# Mutating a minibinder against an AMMECR1 domain-containing protein

The target was an AMMECR1 domain-containing protein from Candidatus Lambdaproteobacteria.

Target sequence: MGPSYYSDEQKKALLLLARKELEEKLLGKKYNQKAFSDPAFLAPRGCFVTLYKAGELRGCIGQLESDEPLGRLVPVLAVESALQDRRFAPVQGDELGQIVIEISVLTPPQAMGPGTIDQLLERLRPLVDGVILEAQGRRATFLPQVWEQLSSKKEFISSLCRKAALPADYWREGAMQLYTYQAHHFKEET

Starting minibinder: RRFIIEQPILNVTVTVRPDGSIFVKPDNSDYEFEVTPEDVEEDPFIFIENGEIVTAKELLKRR

Structure prediction before any mutation:
């Protein structure tokens, strides 16, 4: 599942779509959304939009899976990342020139096949695989970039259990389902 | 289903207010937000406090 999903021109179009939507919502600058009608954007994909300011996270909202076309989802997530990430104050229109937009497109999550927990952990690929854990009616995920902060496979899965409000060692013997997905991202040129 | 995405996991300062409410402030921001029991239900928050991973559920135990 590589970069061949989208050409460089398609990536630039999606980034511009996100930026134009933010400019419309925050600054009142209208744009023609039909200019972003490449058929590749009709495919439904999980996606998230990340906003950076001065190299630091400013907001990030996404969906792991979507029934909506990517071209419809991206502008919605751009606005939600700016206005509805409650970890941060809403983005103001005068900040927009300092914002850098990144889009991450996800592969569909796939259940990990059968195996012992040690075999499943061996199949995990740091910095490549995002992981979803489901157990006891609880669900949590880490995106692939989280491996930068949690590079040990055991620390990664233990922290994911804790995120799901399960004991840190739940993964050793607990009944659970694991799914993996991949993300690749592209960012506005600075 | 929309999620807040840890990219990266935020370094934070945690405050327990006199009424028992738990507030989290990203270290590079003046903005803070409350962690509530709803934050444990689906794809809960996770943070780094003083170099250690902490979860929403663990923070709420400080109440």
């Amino acid at each position: 599942m590589g970069p061949s999903y989208y050409s460089d021109e398609q990536k630039k179009a999606l980034l511009l779509l996100a930026r134009k939507e933010l400019e419309e919502k925050l600054l009142g600058k209208k744009y023609n959304q039909k200019a972003f009608s490449d058929p590749a954007f009709l495919a439904p994909r999980g996606c998230f939009v990340t906003l950076y300011k001065a190299g630091e996270l400013r907001g990030c909202i996404g969906q792991l899976e979507s029934d909506e076309p990517l071209g419809r989802l991206v502008p919605v997530l751009a606005v939600e990342s700016a206005l509805q990430d409650r970890r941060f104050a809403p983005v103001q229109g005068d900040e927009l020139g300092q914002i850098v937009i990144e889009i991450s497109v996800l592969t569909p999550p796939q259940a990990m096949g059968p195996g012992t927990i040690d075999q499943l952990l061996e199949r995990l690929r740091p910095l490549v695989d995002g992981v979803i854990l489901e157990a006891q009616g609880r669900r949590a995920t880490f995106l692939p970039q989280v491996w930068e902060q949690l590079s040990s496979k055991k620390e990664f899965i233990s922290s994911l259990c804790r995120k799901a409000a399960l004991p840190a060692d739940y993964w050793r013997e607990g009944a659970m389902q694991l799914y993996t997905y991949q993300a690749h991202h592209f960012k506005e040129e600075t | 289903r929309r999620f807040i995405i840890e990219q990266p996991i935020l370094n934070v300062t945690v405050t327990v207010r006199p009424d028992g409410s738990i507030f989290v402030k990203p270290d590079n921001s003046d903005y803070e937000f409350e962690v509530t029991p709803e934050d444990v239900e689906e794809d809960p928050f996770i943070f780094i406090e003083n170099g250690e991973i902490v979860t929403a559920k663990e923070l709420l135990k400080r109440r």

Every structure and outcome here was computed, and none was measured.

## The binder's third strand, second helix and central loop

Round 1 tried I48→V in the binder's third strand, where isoleucine only grazed the target's Q149. The predicted result was essentially no change, so the starting design remained the baseline, the best so far. Valine made no lasting target contact, and there had probably been little to lose.

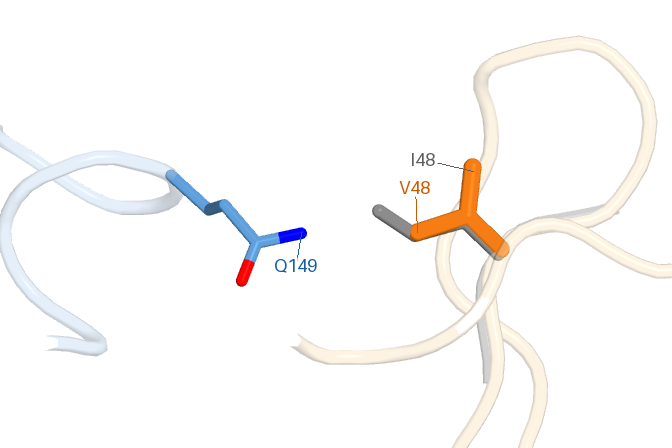
I48→V near the target's Q149, with the old side chain gray, the new one orange and target residues blue. These views use one predicted model apiece and draw its polar contacts as dashes; some don't hold up in repeat predictions, and the text doesn't count them.

Round 2 tried E58→F in the second helix, where glutamate formed a salt bridge with the target's R162. In the prediction it appeared highly detrimental and was dropped. The variant could not be placed on the target with confidence, perhaps because a neutral ring cannot replace that charge pairing.

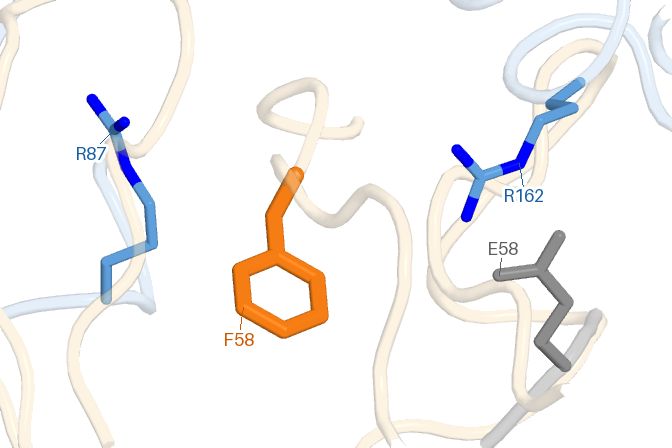
E58→F laid onto the earlier pose, with the target's R87 and R162.

Round 3 tried F33→D at a loop residue lying against the target's R86 and R87. According to the prediction, the variant bound worse than the baseline and was not kept. Aspartate formed a salt bridge with R86 but lost R87. A broad ring resting against both arginines apparently offered more than the charge pair.

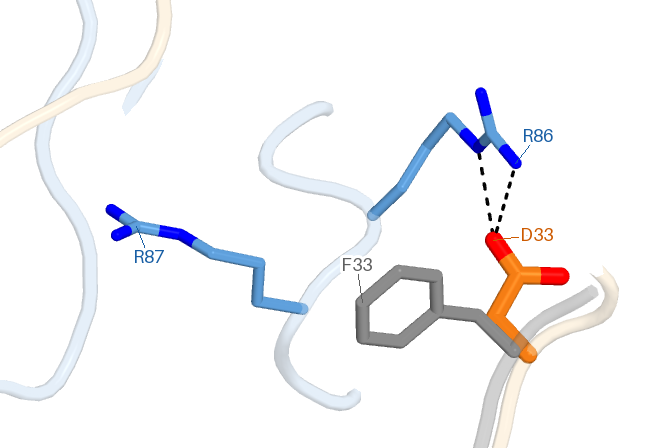
F33→D beside the target's R86 and R87.

## Across the binding face

Round 4 combined P8→A/D43→Q/K57→F. The binder's loop residue P8 rested on the target's L57. D43, in another loop, hydrogen-bonded to the target's backbone at R139 and T141 and paired with its K163. The binder's K57, in the second helix, touched the target's A165 near the like-charged R138.

This binder was predicted to stick better and became the baseline. A8 only brushed the target's L57 and Q149. Q43 gave up the R139 and K163 links, kept the T141 bond and packed against A140 and T141, while F57 stayed on A165. The binder's R2, F3 and Q7 also gained packing. Relieving repulsion from R138 may have helped, but no mutation was tested alone.

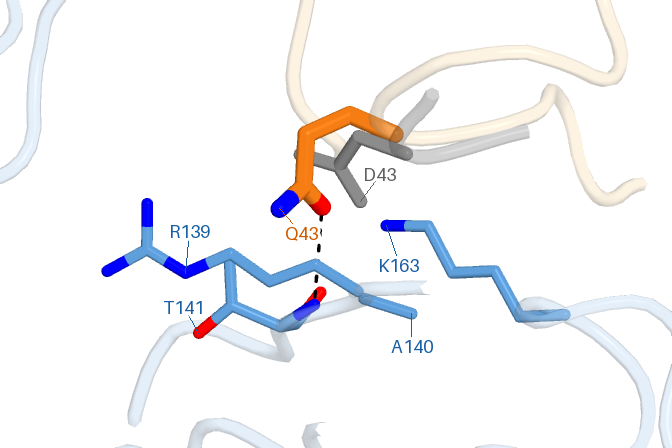
D43→Q among the target's R139, A140, T141 and K163.

## The N-terminal loop and second helix

Round 5 tried E6→Y in the N-terminal loop, where glutamate formed a salt bridge with the target's K163. The prediction was a large loss, and the baseline stood. Tyrosine merely skimmed the target's C60, R87 and L143, and the binder's R2 and F3 lost packing. The bridge may have helped position the loop.

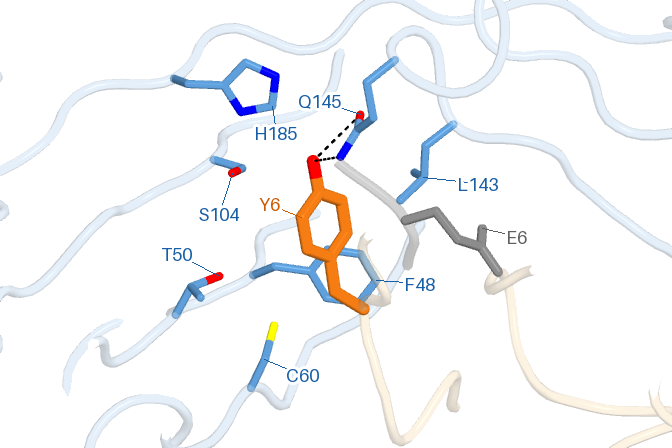
E6→Y, with the old binder laid onto the new pose, near the target's C60 and L143.

Round 6 tried I9→V. Isoleucine packed against the target's V146, Q149 and L150, with a backbone hydrogen bond to Q149. The mutation appeared detrimental to predicted binding and was discarded. Valine held on to Q149 alone, and the binder's L10 lost the target's R87. One carbon shorter, valine probably could not reach the hydrophobic V146 and L150.

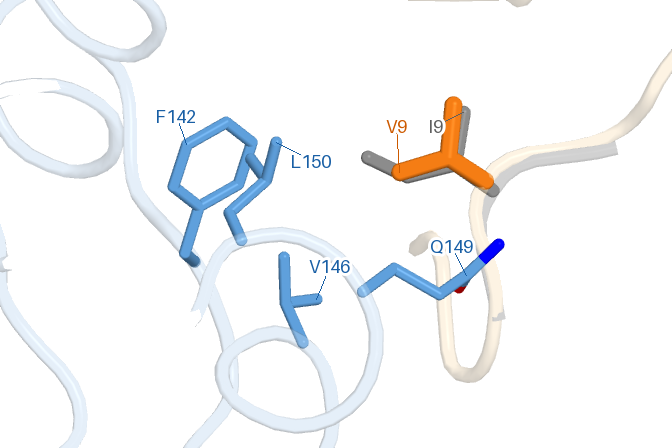
I9→V beside the target's V146, Q149 and L150.

Round 7 tried E6→L, again replacing the partner of the target's K163. By the prediction, the variant bound far worse, leaving the baseline unchanged. Leucine settled against the target's R87, while the binder's R2 lost packing on G62, L77 and E80. As with tyrosine, new packing did not seem to compensate for the missing charge.

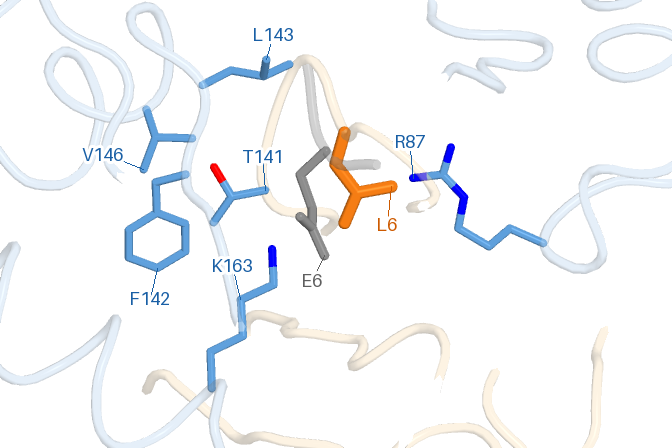
E6→L near the target's R87, L143 and K163.

Round 8 tried E58→Y at the helix position paired with the target's R162. This binder was expected to stick far less well and was set aside. No reliable pose emerged, suggesting that a ring, even with a hydroxyl, could not stand in for the carboxylate.

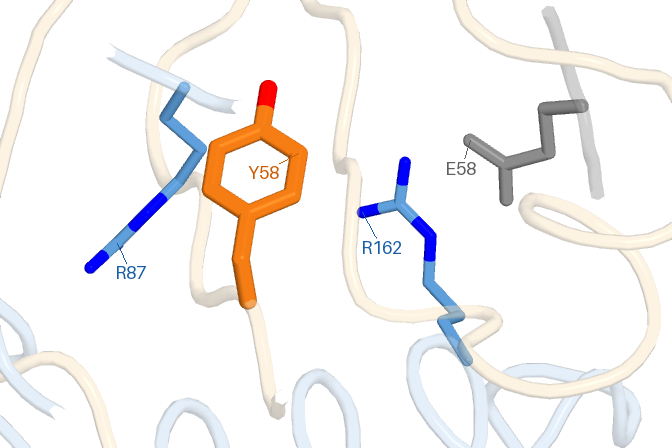
E58→Y laid onto the earlier pose, with the target's R87 and R162.

Round 9 tried I4→K, where the loop's isoleucine nestled against the target's I61, D85 and R87. The computed outcome was a large loss, so I4 stayed. Lysine left that patch for a salt bridge with the target's E80. The binder's F3 and A8 found new contacts, but its R2 lost packing on G62, L77 and E80. Lysine probably sacrificed a hydrophobic anchor and competed with R2 for the same acid.

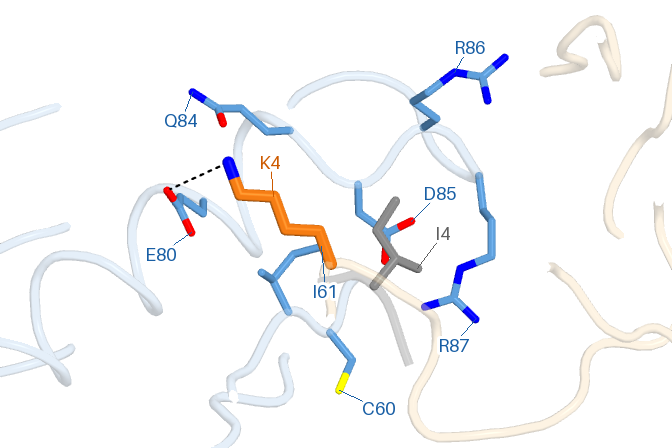
I4→K with the target's I61, E80, D85 and R87.

## Loops and the contacts around target R162

Round 10 combined Q7→I/F33→Y/E58→K. The binder's Q7 hydrogen-bonded to the target's T50 and packed on T50, C60 and L143. F33 lay against the target's R86 and R87, and E58 paired with its R162. The set appeared highly detrimental in the prediction, gave no trustworthy pose and was dropped. A lysine facing R162 was a plausible cause, given the earlier results at position 58, but the effects could not be separated.

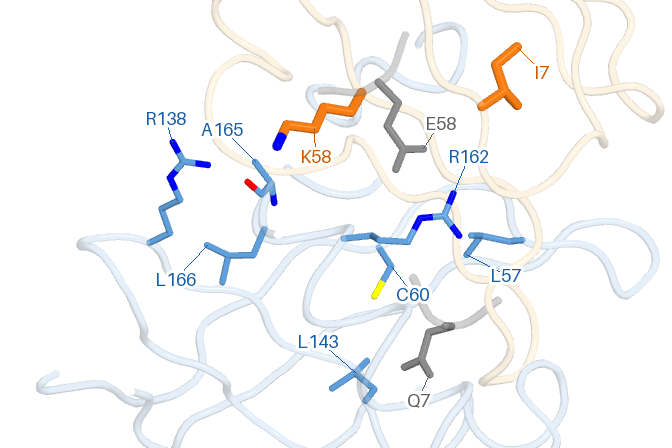
Q7→I and E58→K laid onto the earlier pose, with target residues including C60, L143 and R162.

Round 11 combined A8→P/I53→P/F57→L. The binder's A8 lightly touched the target's L57 and Q149, and F57 rested on its A165. I53, in the fourth strand, packed on the target's L150 and R162 and made a backbone hydrogen bond to R162.

According to the prediction, the variant bound far worse, and the baseline held. P8 regained the target's L57 and bonded through its backbone to R87, while the new leucine still touched A165. P53 kept its hydrogen bond but lost its packing, and the binder's R2 also shed contacts. Proline often disrupts strands, making P53 a suspect, though an untested one.

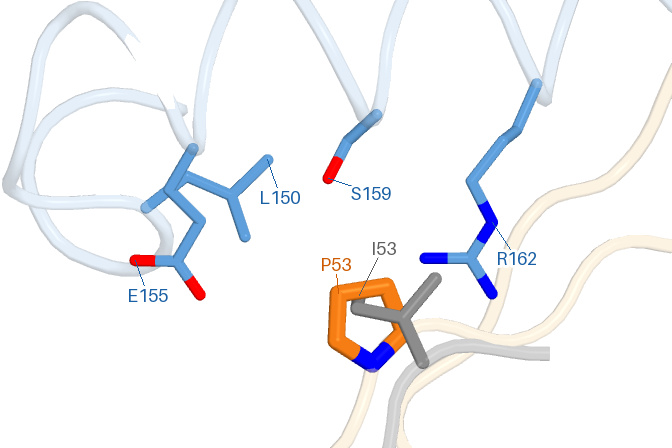
I53→P near the target's L150 and R162.

Round 12 combined three loop mutations, R2→G/I4→K/P44→Q. The binder's R2 packed along the target's G62, Q63, L77 and E80, hydrogen-bonding to Q63 and pairing with E80. I4 sat on the target's I61, D85 and R87, and P44 on its K163.

This binder was predicted to stick far worse and was not kept. G2 and Q44 made only glancing contacts, and K4 again paired with E80. The binder's F3 and I5 lost their backbone bonds to the target's G62 and C60, suggesting that the loop had peeled off that strand. I4→K had been costly alone, so the others' share was unclear.

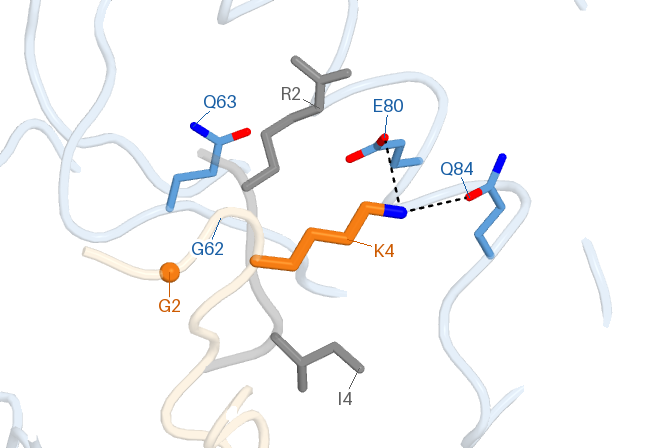
R2→G and I4→K, with the old binder laid onto the new pose, near the target's G62, Q63 and E80.

## Loops facing target C60 and R87

Round 13 tried Q7→P, replacing the glutamine that bonded to the target's T50 and touched its C60 and L143. The prediction was a gain, and this became the baseline. Proline packed on the target's L57 and C60, while the T50 bond and some packing by the binder's R2 and F3 disappeared. The contacts did not explain the gain, though proline may have stiffened the loop in a useful shape.

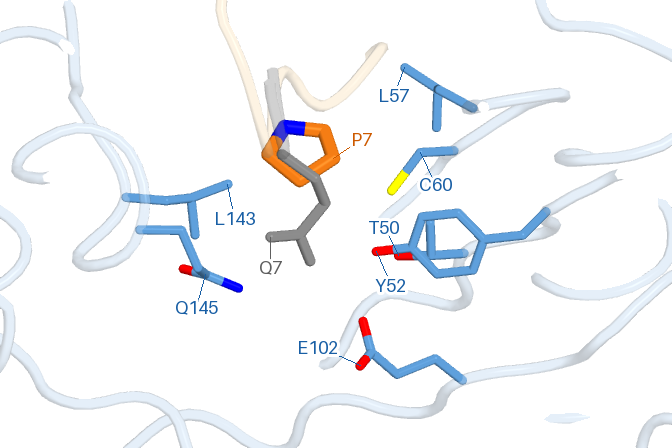
Q7→P among the target's T50, L57, C60 and L143.

Round 14 tried E6→Y on the new baseline, where glutamate still paired with the target's K163. The mutation appeared highly detrimental to predicted binding and was discarded. Tyrosine now packed on the target's I61 and R87, and other contacts shifted, including the binder's I4 leaving D85. Even a better-seated ring apparently could not replace the salt bridge.

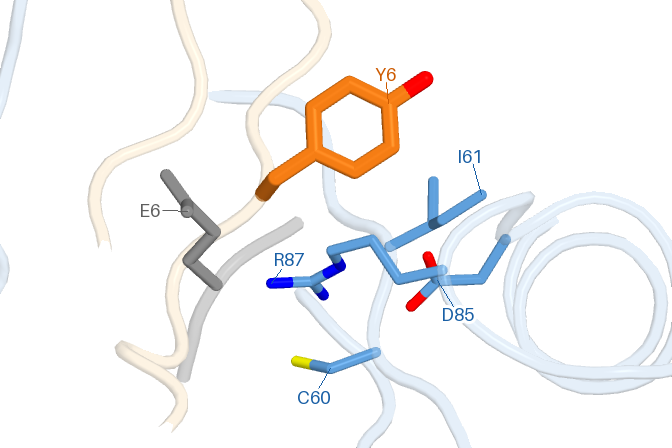
E6→Y, with the old binder laid onto the new pose, near the target's I61, D85 and R87.

Round 15 tried Y31→I, where the loop's tyrosine lay on the target's R87, F88 and A89. According to the prediction, the variant bound better, and it was kept. Isoleucine touched the same residues. The binder's N28 and S29 gained hydrogen bonds to the target's backbone at L57 and R87, respectively, and S29 packed on F88, although I53 lost L150. The smaller side chain may have let the loop settle closer.

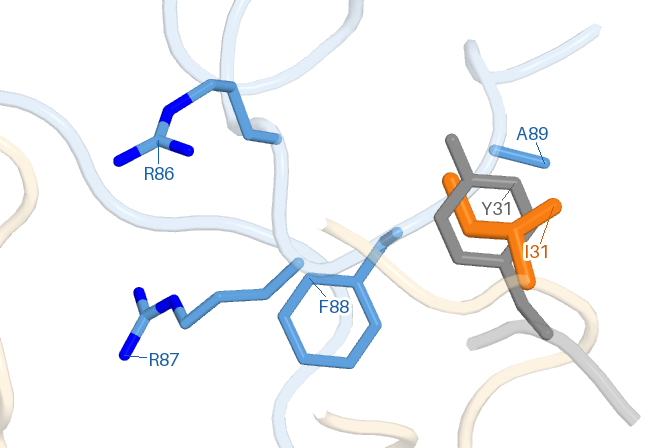
Y31→I against the target's R87, F88 and A89.

## What the target wants from a binder

The best design carried Q7→P/P8→A/Y31→I/D43→Q/K57→F. It was predicted to bind far better than the start, with a confidently modelled interface.

Best design: RRFIIEPAILNVTVTVRPDGSIFVKPDNSDIEFEVTPEDVEEQPFIFIENGEIVTAFELLKRR

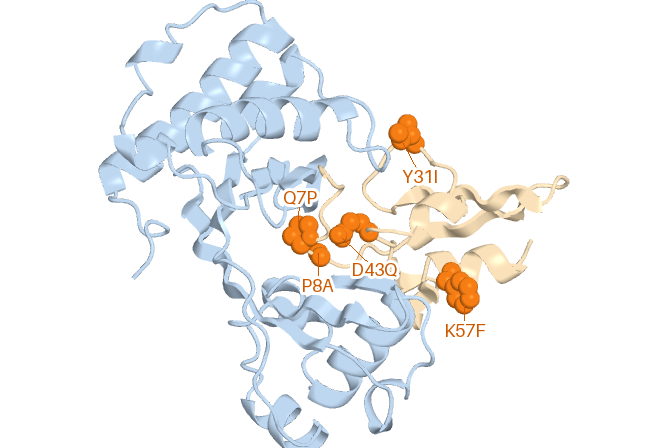
The whole final complex, with the target pale blue, the binder pale orange and side chains differing from the start as orange spheres.

The predictions favored glutamates at binder positions 6 and 58, facing the target's K163 and R162. They also favored hydrophobic anchors: I4 on the target's I61, I9 reaching its V146 and L150, and F33 across its R86 and R87. Proline suited position 7, beside the target's L57 and C60, and isoleucine suited position 31, on R87 to A89.

A8, Q43 and F57 were supported only as a group. The binder's R2, P44 and I53 made contacts in the best model but were never changed alone.

The predictions argued against replacing either glutamate with a bulky neutral residue, shortening I9, or trading the packing of I4 or F33 for a new salt bridge.